# Substitutions at an antibody interface with a Pseudoalteromonadaceae transcriptional regulator

The target is a transcriptional regulator from Pseudoalteromonadaceae; the sequence shown may be one domain of it. The binder is an antibody Fv, with heavy chain HC and light chain LC.

Target sequence: MKNNALKKAINIFGDQTSLSKAIGCSQQNISYWLKTGKVAADKVIPLERATGIPRYEFRPDIFPDDNDNNKRAA

Starting design: VH: QVQLVESGGGLVQPGGSLRLSCAASGFTFRYGEMSWVRQAPGKGLEWVSAILVTDGETYYADSVKGRFTISRDNSKNTLYLQMNSLRAEDTAVYYCARRVYDRYADRLEVVWGQGTLVTVSS VL: QSALTQPASVSGSPGQSITISCTGTSSDVEGYSVGSWYQQHPGKAPKLMIYGVSTRPSGVSNRFSGSKSGNTASLTISGLQAGDEADYYCSSFDASTTLYVFGTGTKVEIK

The two are predicted to dock like this:
Amino acid sequence: MKNNALKKAINIFGDQTSLSKAIGCSQQNISYWLKTGKVAADKVIPLERATGIPRYEFRPDIFPDDNDNNKRAA
Amino acid sequence: QVQLVESGGGLVQPGGSLRLSCAASGFTFRYGEMSWVRQAPGKGLEWVSAILVTDGETYYADSVKGRFTISRDNSKNTLYLQMNSLRAEDTAVYYCARRVYDRYADRLEVVWGQGTLVTVSS
Amino acid sequence: QSALTQPASVSGSPGQSITISCTGTSSDVEGYSVGSWYQQHPGKAPKLMIYGVSTRPSGVSNRFSGSKSGNTASLTISGLQAGDEADYYCSSFDASTTLYVFGTGTKVEIK
């Protein structure tokens, strides 16, 4: 499902404006990412810090799940 | 059950150093945010430092920057706080905390340790 | 660290509702996004009661509710009980400064 992590983040903060303040962007940025299905790369770690949601749930294309990498590396 | 246990607190003179440990059990350090939060006697909570376990990125309050170093040892499931150049105003109970989104419960989980007392006095 | 201002104390009678306010001063035009509330009994570690403005974690009674209006967050305790006597702290994370901040703390008293 597109935008599952971003929608969870919005629900955690109650609305897009509250989330935007917590991660240092505009409400319009969040609305745009909902539309494109892709949060900005430089906001992924702020999103993880603000919500506790791991970075690979927002942008797995940039941040792959370390558990899978660790298994393959062994 | 997730548990955090702090140790290493004690009495130290101004200018001295102390290293706090936070032993974690009930989970493996893989991701999440680990923090140190302190509380001076009779005072409120003050955030001190945090580390993102995934990549080791660290953050510090201005009051401790340059004097304190947060770190972790994933093989020992332990978080550390190295405190140098200690001052009387660093006297506090130091808590370790873990903040992580539990994707099965679909909720944020925050776990605190019991705290360890650091006293900085002549 | 930036201040989040709370009243020093709030009191109520058993069974009543009380509300604790938490107001931030902006380090930019829009103010802080207050997102969490912690309860602390004497001699104990804090416990997360509310995160993300209004969400309750596992094991927190629905008597605790959070809300926000403008630059002020509120924690409401309904059906006040003796076990609710504690200190309460709001907190905020600001990604632009990378700082967490706790509010000044509110002591809840049952009278």
């Amino acid at each position: 499902m597109k935008n599952n992590a971003l929608k969870k983040a919005i629900n955690i903060f109650g609305d897009q404006t509250s989330l935007s303040k917590a991660i240092g962007c505009s409400q319009q940025n969040i609305s745009y990412w909902l539309k494109t299905g892709k949060v900005a790369a430089d906001k992924v770690i702020p999103l993880e810090r603000a919500t506790g949601i791991p970075r690979y749930e927002f942008r797995p294309d940039i941040f792959p799940d370390d558990n899978d990498n660790n298994k393959r590396a062994a | 059950q997730v548990q955090l246990v702090e140790s290493g607190g004690g009495l130290v003179q101004p200018g001295g150093s102390l290293r706090l440990s936070c032993a974690a059990s009930g989970f493996t350090f893989r991701y999440g945010e680990m923090s140190w939060v302190r509380q001076a006697p009779g005072k409120g909570l003050e955030w001190v430092s945090a580390i993102l376990v995934t990549d080791g990125e660290t953050y510090y309050a201005d009051s401790v920057k340059g004097r304190f170093t947060i770190s972790r040892d994933n093989s020992k499931n332990t978080l550390y706080l190295q405190m140098n150049s200690l001052r009387a105003e660093d006297t506090a109970v130091y808590y370790c905390a873990r903040r992580v989104y539990d994707r099965y419960a679909d909720r944020l989980e925050v776990v605190w340790g019991q705290g360890t007392l650091v006293t900085v006095s002549s | 660290q930036s201040a989040l201002t709370q009243p020093a104390s709030v009191s109520g009678s058993p069974g009543q509702s009380i509300t604790i306010s938490c107001t931030g001063t902006s380090s930019d035009v829009e103010g802080y996004s207050v997102g969490s509330w912690y309860q602390q009994h004497p001699g104990k570690a804090p416990k997360l009661m509310i995160y993300g403005v209004s969400t309750r974690p596992s094991g927190v009674s629905n008597r605790f509710s959070g809300s926000k209006s403008g630059n002020t967050a509120s924690l409401t305790i309904s059906g006040l009980q003796a076990g609710d006597e504690a200190d309460y702290y709001c907190s905020s994370f600001d990604a632009s400064t990378t700082l967490y901040v706790f509010g000044t703390g509110t002591k809840v008293e049952i009278k």

No measurements were used: structures and binding effects alike are computational predictions.

Residues are numbered sequentially along each chain shown. Residues marked HC or LC belong to the binder; all others belong to the target.

## The site

The modelled site combines helical residues, among them K8, I12, K21, A22, R49 and A50, with loop residues such as G52, I53, P54 and N67. It offers greasy surface around I12 and A22, and positive charge at K8, R49 and R55. In the starting design, HC E33 and HC D55 form salt bridges with R49 and R55, HC Y101 packs on K8, I12, G52 and I53, and LC F93 packs on R49 and A50.

## HC E33V + LC G35S

This double mutant is predicted to boost binding relative to the starting design, and it is carried forward. HC E33, in CDR-H1, forms a salt bridge with target R49; valine gives up that charge pairing and packs on R49 instead. LC G35, in CDR-L1, has no steady target contact, and serine adds only faint contact with I12 and F13. Nearby, HC L52 and HC T54 gain contacts with E48, while HC R99 loses its hydrogen bonds to the backbone of R49 and A50. Removing a negative charge close to E48 may ease repulsion, but the two substitutions are not separated.

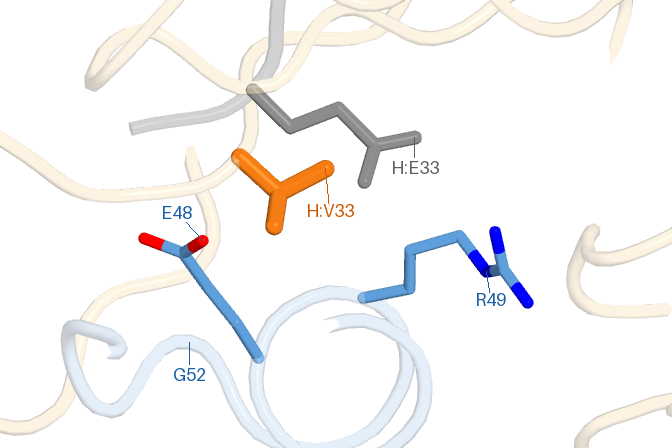
Close-up of HC E33V with target residues E48, R49 and G52; the old side chain is gray, the new one orange and the target blue. Only one of the repeated predictions is pictured each time, with dashes for its possible hydrogen bonds; the description keeps to bonds found in a majority of the models.

## HC L52K

Predicted affinity is far lower for this mutant, so the best design so far stands. HC L52 lies in CDR-H2, where it packs on target E48 and R49. The model does not place the mutant reliably, so lysine's own contacts cannot be read. As a single substitution, it does isolate the effect: a likely reason is that a polar, charged side chain replaces a greasy one that suits this packing position.

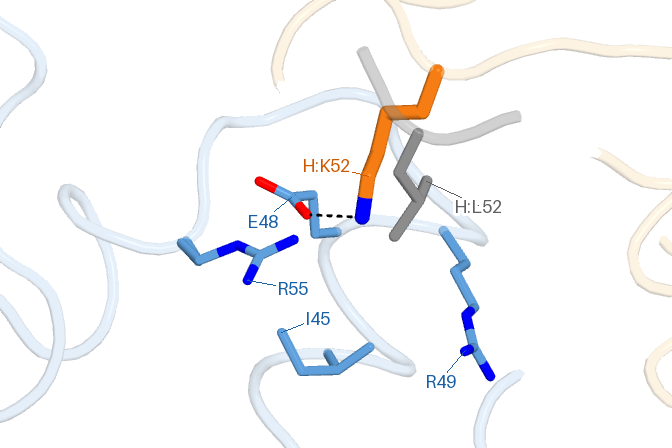
Close-up of HC L52K with target residues I45, E48, R49 and R55.

## HC L52N + HC V100Y + LC Y51I + LC A95F

The predicted effect is strongly negative, and none of these substitutions is kept. HC L52 packs on target E48 and R49, HC V100 in CDR-H3 makes slight contact with G52, LC Y51 in the framework packs on I12, and LC A95 in CDR-L3 packs on A22. The mutant has no dependable modelled placement to compare with these contacts. Asparagine is polar where leucine is greasy, which may contribute, but the blame cannot be divided among the four.

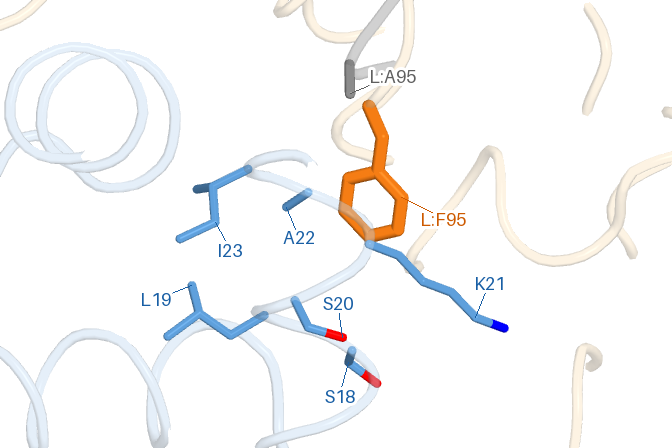
Close-up of LC A95F, laid onto the earlier design's pose, with target residues S18, L19, S20, K21, A22 and I23.

## HC R30G + HC R99S + HC Y101F + LC G52R

This mutant is expected to hurt binding badly, and the best design so far is unchanged. HC R30 in CDR-H1 packs on target N67, and HC R99 in CDR-H3 packs on T51. HC Y101, also in CDR-H3, packs on K8, I12 and I53 and shares a backbone-to-backbone hydrogen bond with G52. LC G52 in CDR-L2 makes the same kind of bond with I12. The mutant's position is too uncertain to show which contacts survive. Arginine is far bulkier than glycine and may crowd the LC G52 position, though the combination does not test this alone.

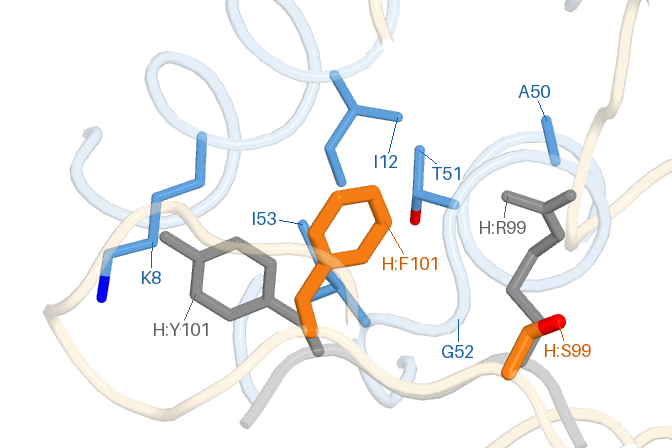
Close-up of HC Y101F and HC R99S, laid onto the earlier design's pose, with target residues K8, I12, A50, T51, G52 and I53.

## HC Y31K + HC Y101Q

Predicted affinity is lower, and the pair is set aside. In CDR-H1, HC Y31 packs on target P54, and lysine still does. In CDR-H3, glutamine at HC 101 still packs on K8, I12 and I53, but the backbone-to-backbone hydrogen bond with G52 is gone. Both substitutions replace an aromatic ring with a flexible polar chain, which may weaken the packing; their separate shares are unknown.

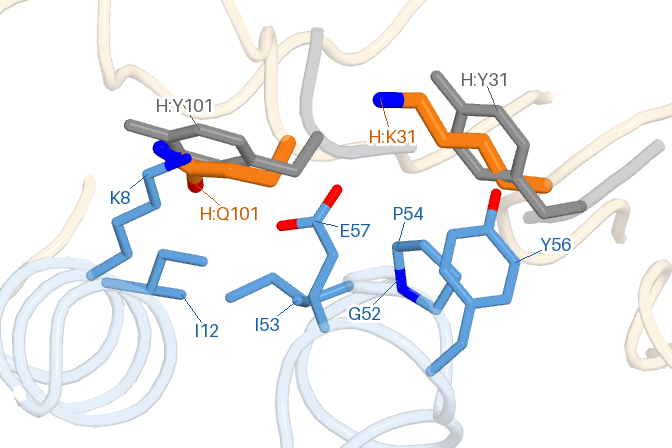
Close-up of HC Y101Q and HC Y31K with target residues K8, I12, G52, I53, P54, Y56 and E57.

## HC Y59W + HC L108I + LC Y51M + LC F93L

This combination is predicted to diminish binding severely, and nothing from it is carried forward. HC Y59 in CDR-H2 packs on and hydrogen-bonds to target R49. HC L108 in CDR-H3 and LC Y51 in the framework both pack on I12, while LC F93 in CDR-L3 packs on F13, A22, R49 and A50. No trustworthy placement is available for the new side chains. Leucine lacks the aromatic ring of LC F93, a possible loss at that position, but any of the four could matter.

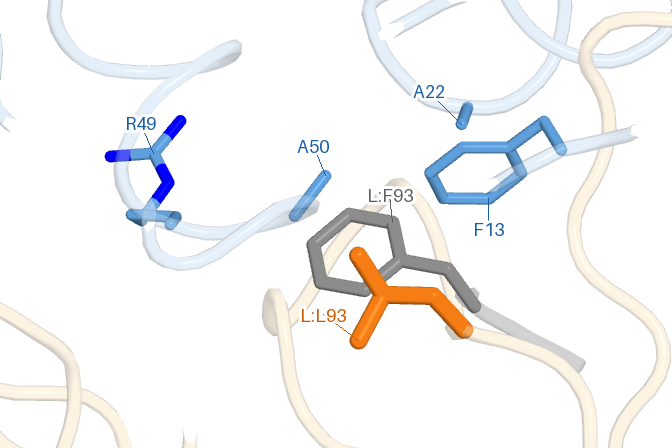
Close-up of LC F93L, laid onto the earlier design's pose, with target residues F13, A22, R49 and A50.

## HC Y101F + HC L108F + LC G31N + LC G52Y

The predicted effect is again strongly negative, and the best design so far remains in place. HC Y101 packs on target K8, I12 and I53 and pairs through its backbone with G52; HC L108 packs on I12. LC G31, in CDR-L1, makes only marginal contact with K21, and LC G52 pairs through its backbone with I12. The mutant cannot be placed with confidence, so the new contacts are unknown. A large ring at LC 52 may be too bulky, but the effects remain entangled.

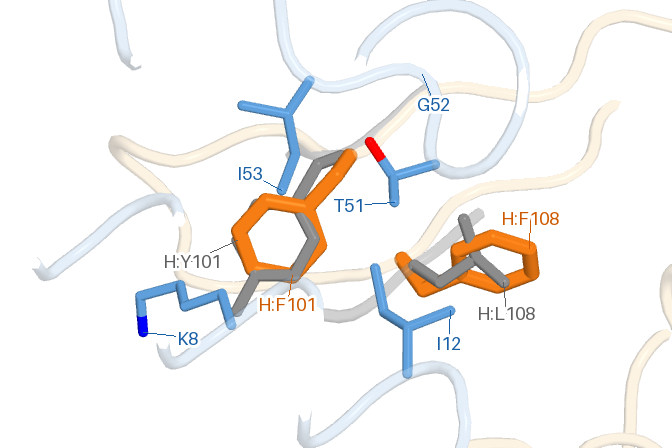
Close-up of HC Y101F and HC L108F with target residues K8, I12, T51, G52 and I53.

## LC F93Y

This mutant is expected to help binding and becomes the best design so far. LC F93, in CDR-L3, packs on target F13, A22, R49 and A50. Tyrosine keeps the packing on F13, A22 and A50, and meets R49 through a hydrogen bond instead. Elsewhere, HC R30 gains a salt bridge with D65. The likely advantage is that tyrosine retains the aromatic ring while adding a polar group that can engage R49.

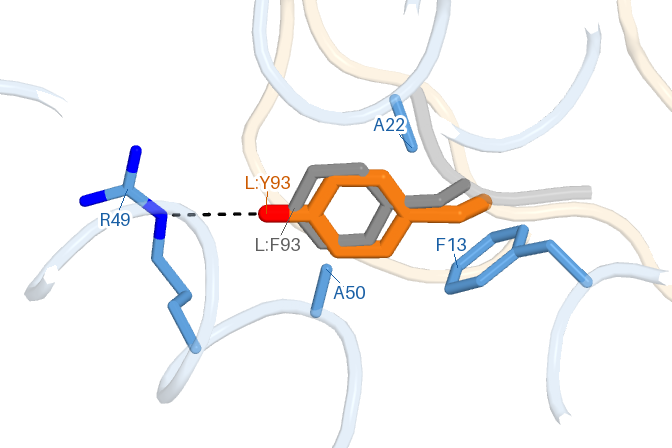
Close-up of LC F93Y with target residues F13, A22, R49 and A50.

## HC T54Y

Predicted affinity is essentially unchanged, and the substitution is not adopted. HC T54, in CDR-H2, hydrogen-bonds to target E48 and packs on R55. Tyrosine still packs on R55 and adds packing and a hydrogen bond to D66, but the bond to E48 disappears. HC Y31 gains packing on Y56, while HC R30 loses its salt bridge with D65. These gains and losses may roughly offset one another.

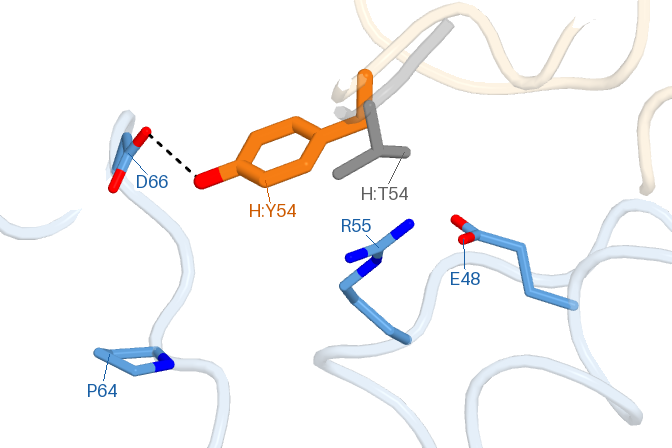
Close-up of HC T54Y with target residues E48, R55, P64 and D66.

## HC R30S + HC D55Q + LC G52V + LC T98Y

This mutant is predicted to bind far more weakly, so all four substitutions are dropped. HC R30 forms a salt bridge with target D65 and packs on N67; HC D55 in CDR-H2 forms one with R55. LC G52 shares its backbone pairing with I12, and LC T98 in CDR-L3 packs on R49. The model gives no reliable view of the replacements. Serine and glutamine are uncharged, so both salt bridges would be forfeited, a plausible but unisolated part of the drop.

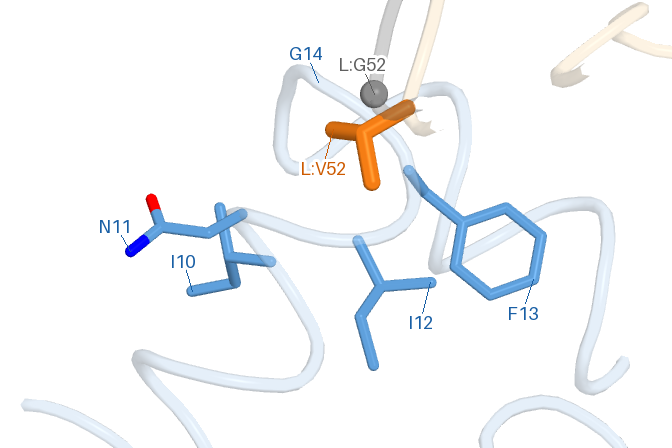
Close-up of LC G52V with target residues I10, N11, I12, F13 and G14.

## LC S35E + LC Y93W

Predicted affinity is much lower, and the pair is rejected. At LC 35, in CDR-L1, glutamate packs on target F13 just as serine does. At LC 93, tryptophan packs on F13, A22, R49 and A50 and hydrogen-bonds to the backbone of A22, but tyrosine's hydrogen bond to R49 is missing. These largely preserved contacts do not explain so large a drop. Glutamate's charge beside greasy F13 may be unfavorable, but neither substitution is tested alone.

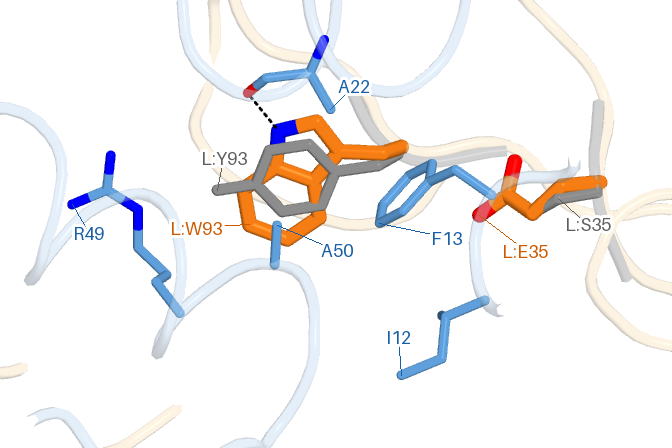
Close-up of LC Y93W and LC S35E with target residues I12, F13, A22, R49 and A50.

## LC G52S

This single substitution is predicted to diminish binding sharply, and glycine stays. LC G52, in CDR-L2, shares a backbone-to-backbone hydrogen bond with target I12. Serine instead hydrogen-bonds to the backbone of N11 and packs on I12, and LC S33 gains a bond to the backbone of F13. Against that, HC V33 loses R49, HC L108 loses I12 and LC S35 loses F13. Even a small side chain may be too much here.

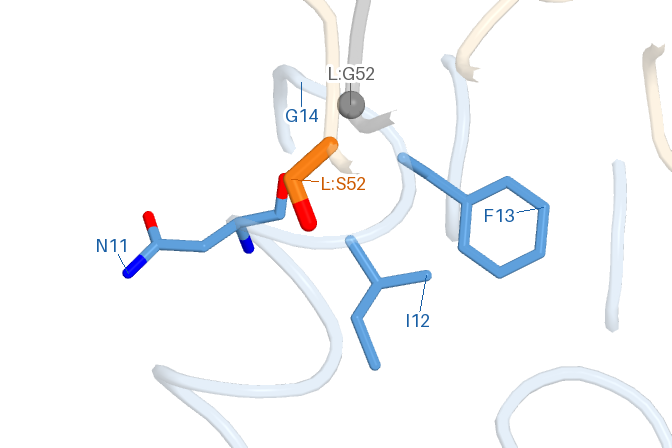
Close-up of LC G52S with target residues N11, I12, F13 and G14.

## HC T54S + HC Y59D + HC R99Q + HC A105G

The predicted effect is positive, and all four substitutions enter the best design so far. In CDR-H2, serine at HC 54 hydrogen-bonds to target R55, replacing threonine's bond to E48 and packing on R55. HC Y59 packs on and hydrogen-bonds to R49; aspartate forms a salt bridge with it. In CDR-H3, HC R99 packs on T51, whereas glutamine hydrogen-bonds to the backbone of G52. HC A105 has no steady target contact, while glycine makes a backbone hydrogen bond to K8. Salt bridges from HC R103 to E57 and LC K68 to D15 are lost. Aspartate's negative charge suits R49, but the gain belongs to the group.

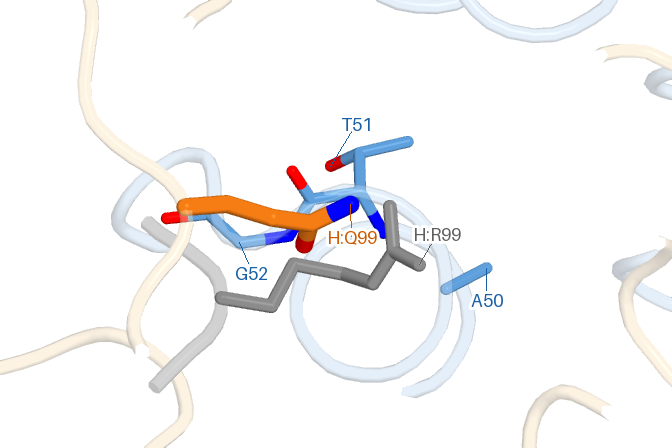
Close-up of HC R99Q with target residues A50, T51 and G52.

## LC T98A

Predicted affinity hardly changes, and threonine is retained. LC T98, in CDR-L3, packs on target R49; alanine touches it only lightly. The smaller side chain gives up some contact, yet this seems to matter little to the prediction.

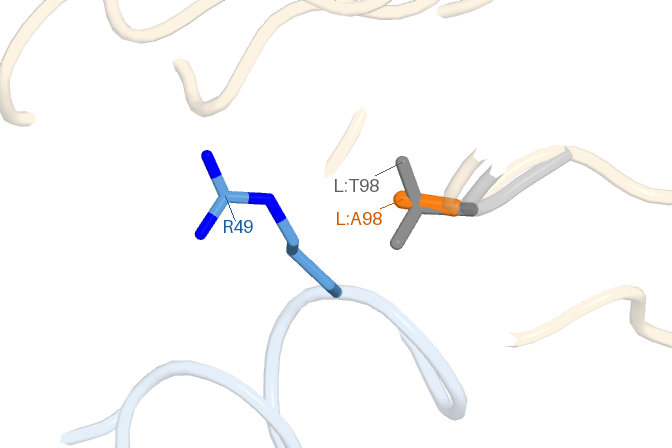
Close-up of LC T98A with target residue R49.

## HC R107S

This mutant is predicted to boost binding, and it is carried forward. HC R107, in CDR-H3, has no steady target contact, and neither does serine. Changes appear elsewhere: HC V33 gains packing on G52, HC Q99 switches its hydrogen bond from the backbone of G52 to that of T51, and HC Y101 gains one to the backbone of K8. HC R30 loses its salt bridge with D65, and HC G105 its bond to K8. The residue's own contacts therefore do not explain the gain.

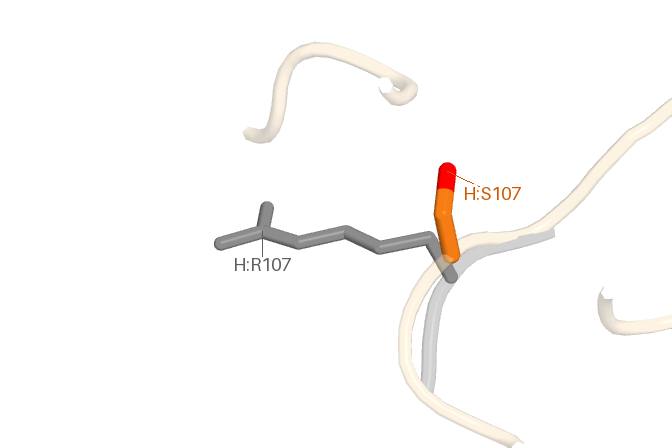
Close-up of HC R107S; no target residue is close enough to be drawn.

## LC G52D

Predicted affinity is far lower, and the substitution is discarded. LC G52 again provides the backbone pairing with target I12. The model cannot place the aspartate mutant reliably, so its contacts stay unknown. As with serine, the added side chain may simply not be tolerated.

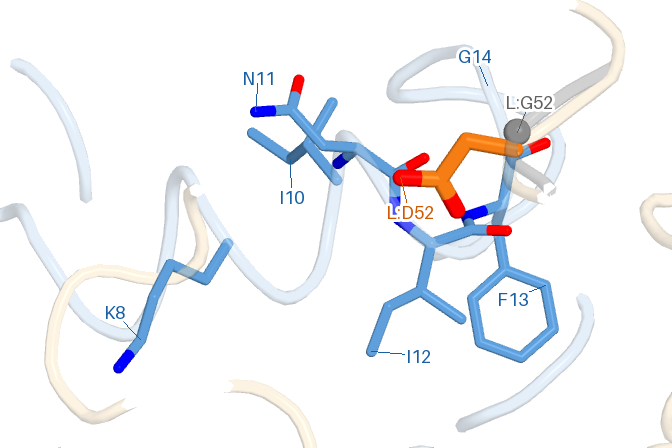
Close-up of LC G52D, laid onto the earlier design's pose, with target residues K8, I10, N11, I12, F13 and G14.

## The overall best design

The overall best is the HC R107S mutant, which also carries HC E33V, T54S, Y59D, R99Q and A105G, and LC G35S and F93Y. Its predicted affinity is far higher than that of the starting design.

Final design: VH: QVQLVESGGGLVQPGGSLRLSCAASGFTFRYGVMSWVRQAPGKGLEWVSAILVSDGETDYADSVKGRFTISRDNSKNTLYLQMNSLRAEDTAVYYCARQVYDRYGDSLEVVWGQGTLVTVSS VL: QSALTQPASVSGSPGQSITISCTGTSSDVEGYSVSSWYQQHPGKAPKLMIYGVSTRPSGVSNRFSGSKSGNTASLTISGLQAGDEADYYCSSYDASTTLYVFGTGTKVEIK

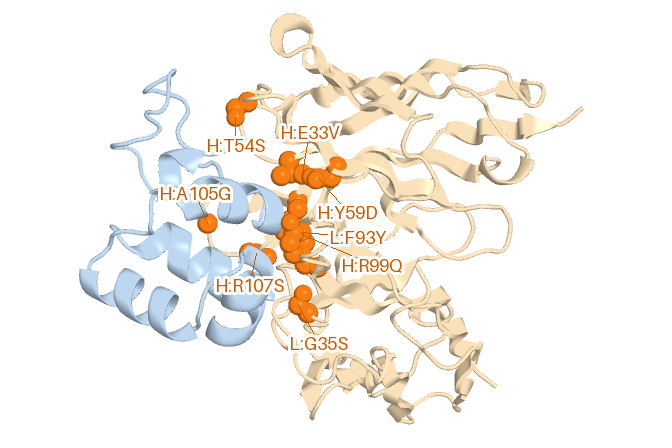
The whole final complex, with the target pale blue, the binder pale orange and the side chains that differ from the start shown as orange spheres.

## What this target wants from a binder

The predictions favor acidic side chains facing the target's arginines. In the final model, HC E57 and HC D59 form salt bridges with R49, and HC D55 forms one with R55. More acid is not always better, however: HC E33V joins a favorable pair despite losing a salt bridge, and LC S35E belongs to an unfavorable one.

HC L52 calls for a greasy side chain against E48 and R49. Lysine alone is strongly disfavored, and asparagine appears in a poor combination. HC Y101 is best kept as tyrosine, since every mutant replacing it scores worse, though always alongside other substitutions. The same caution applies to HC L108 and LC Y51, which contact the I12 region.

LC 93 favors tyrosine, which combines an aromatic ring with polarity near R49. Leucine and tryptophan fare poorly there, but only in combinations. HC 54 and LC 98 appear more tolerant: tyrosine at the first and alanine at the second change little.

The clearest thing to avoid is any side chain at LC G52. Serine and aspartate are each strongly disfavored alone, and arginine, tyrosine and valine all occur in poor combinations. Finally, HC R107S shows that a position without direct target contact can still matter to the prediction, even when the contacts do not reveal why.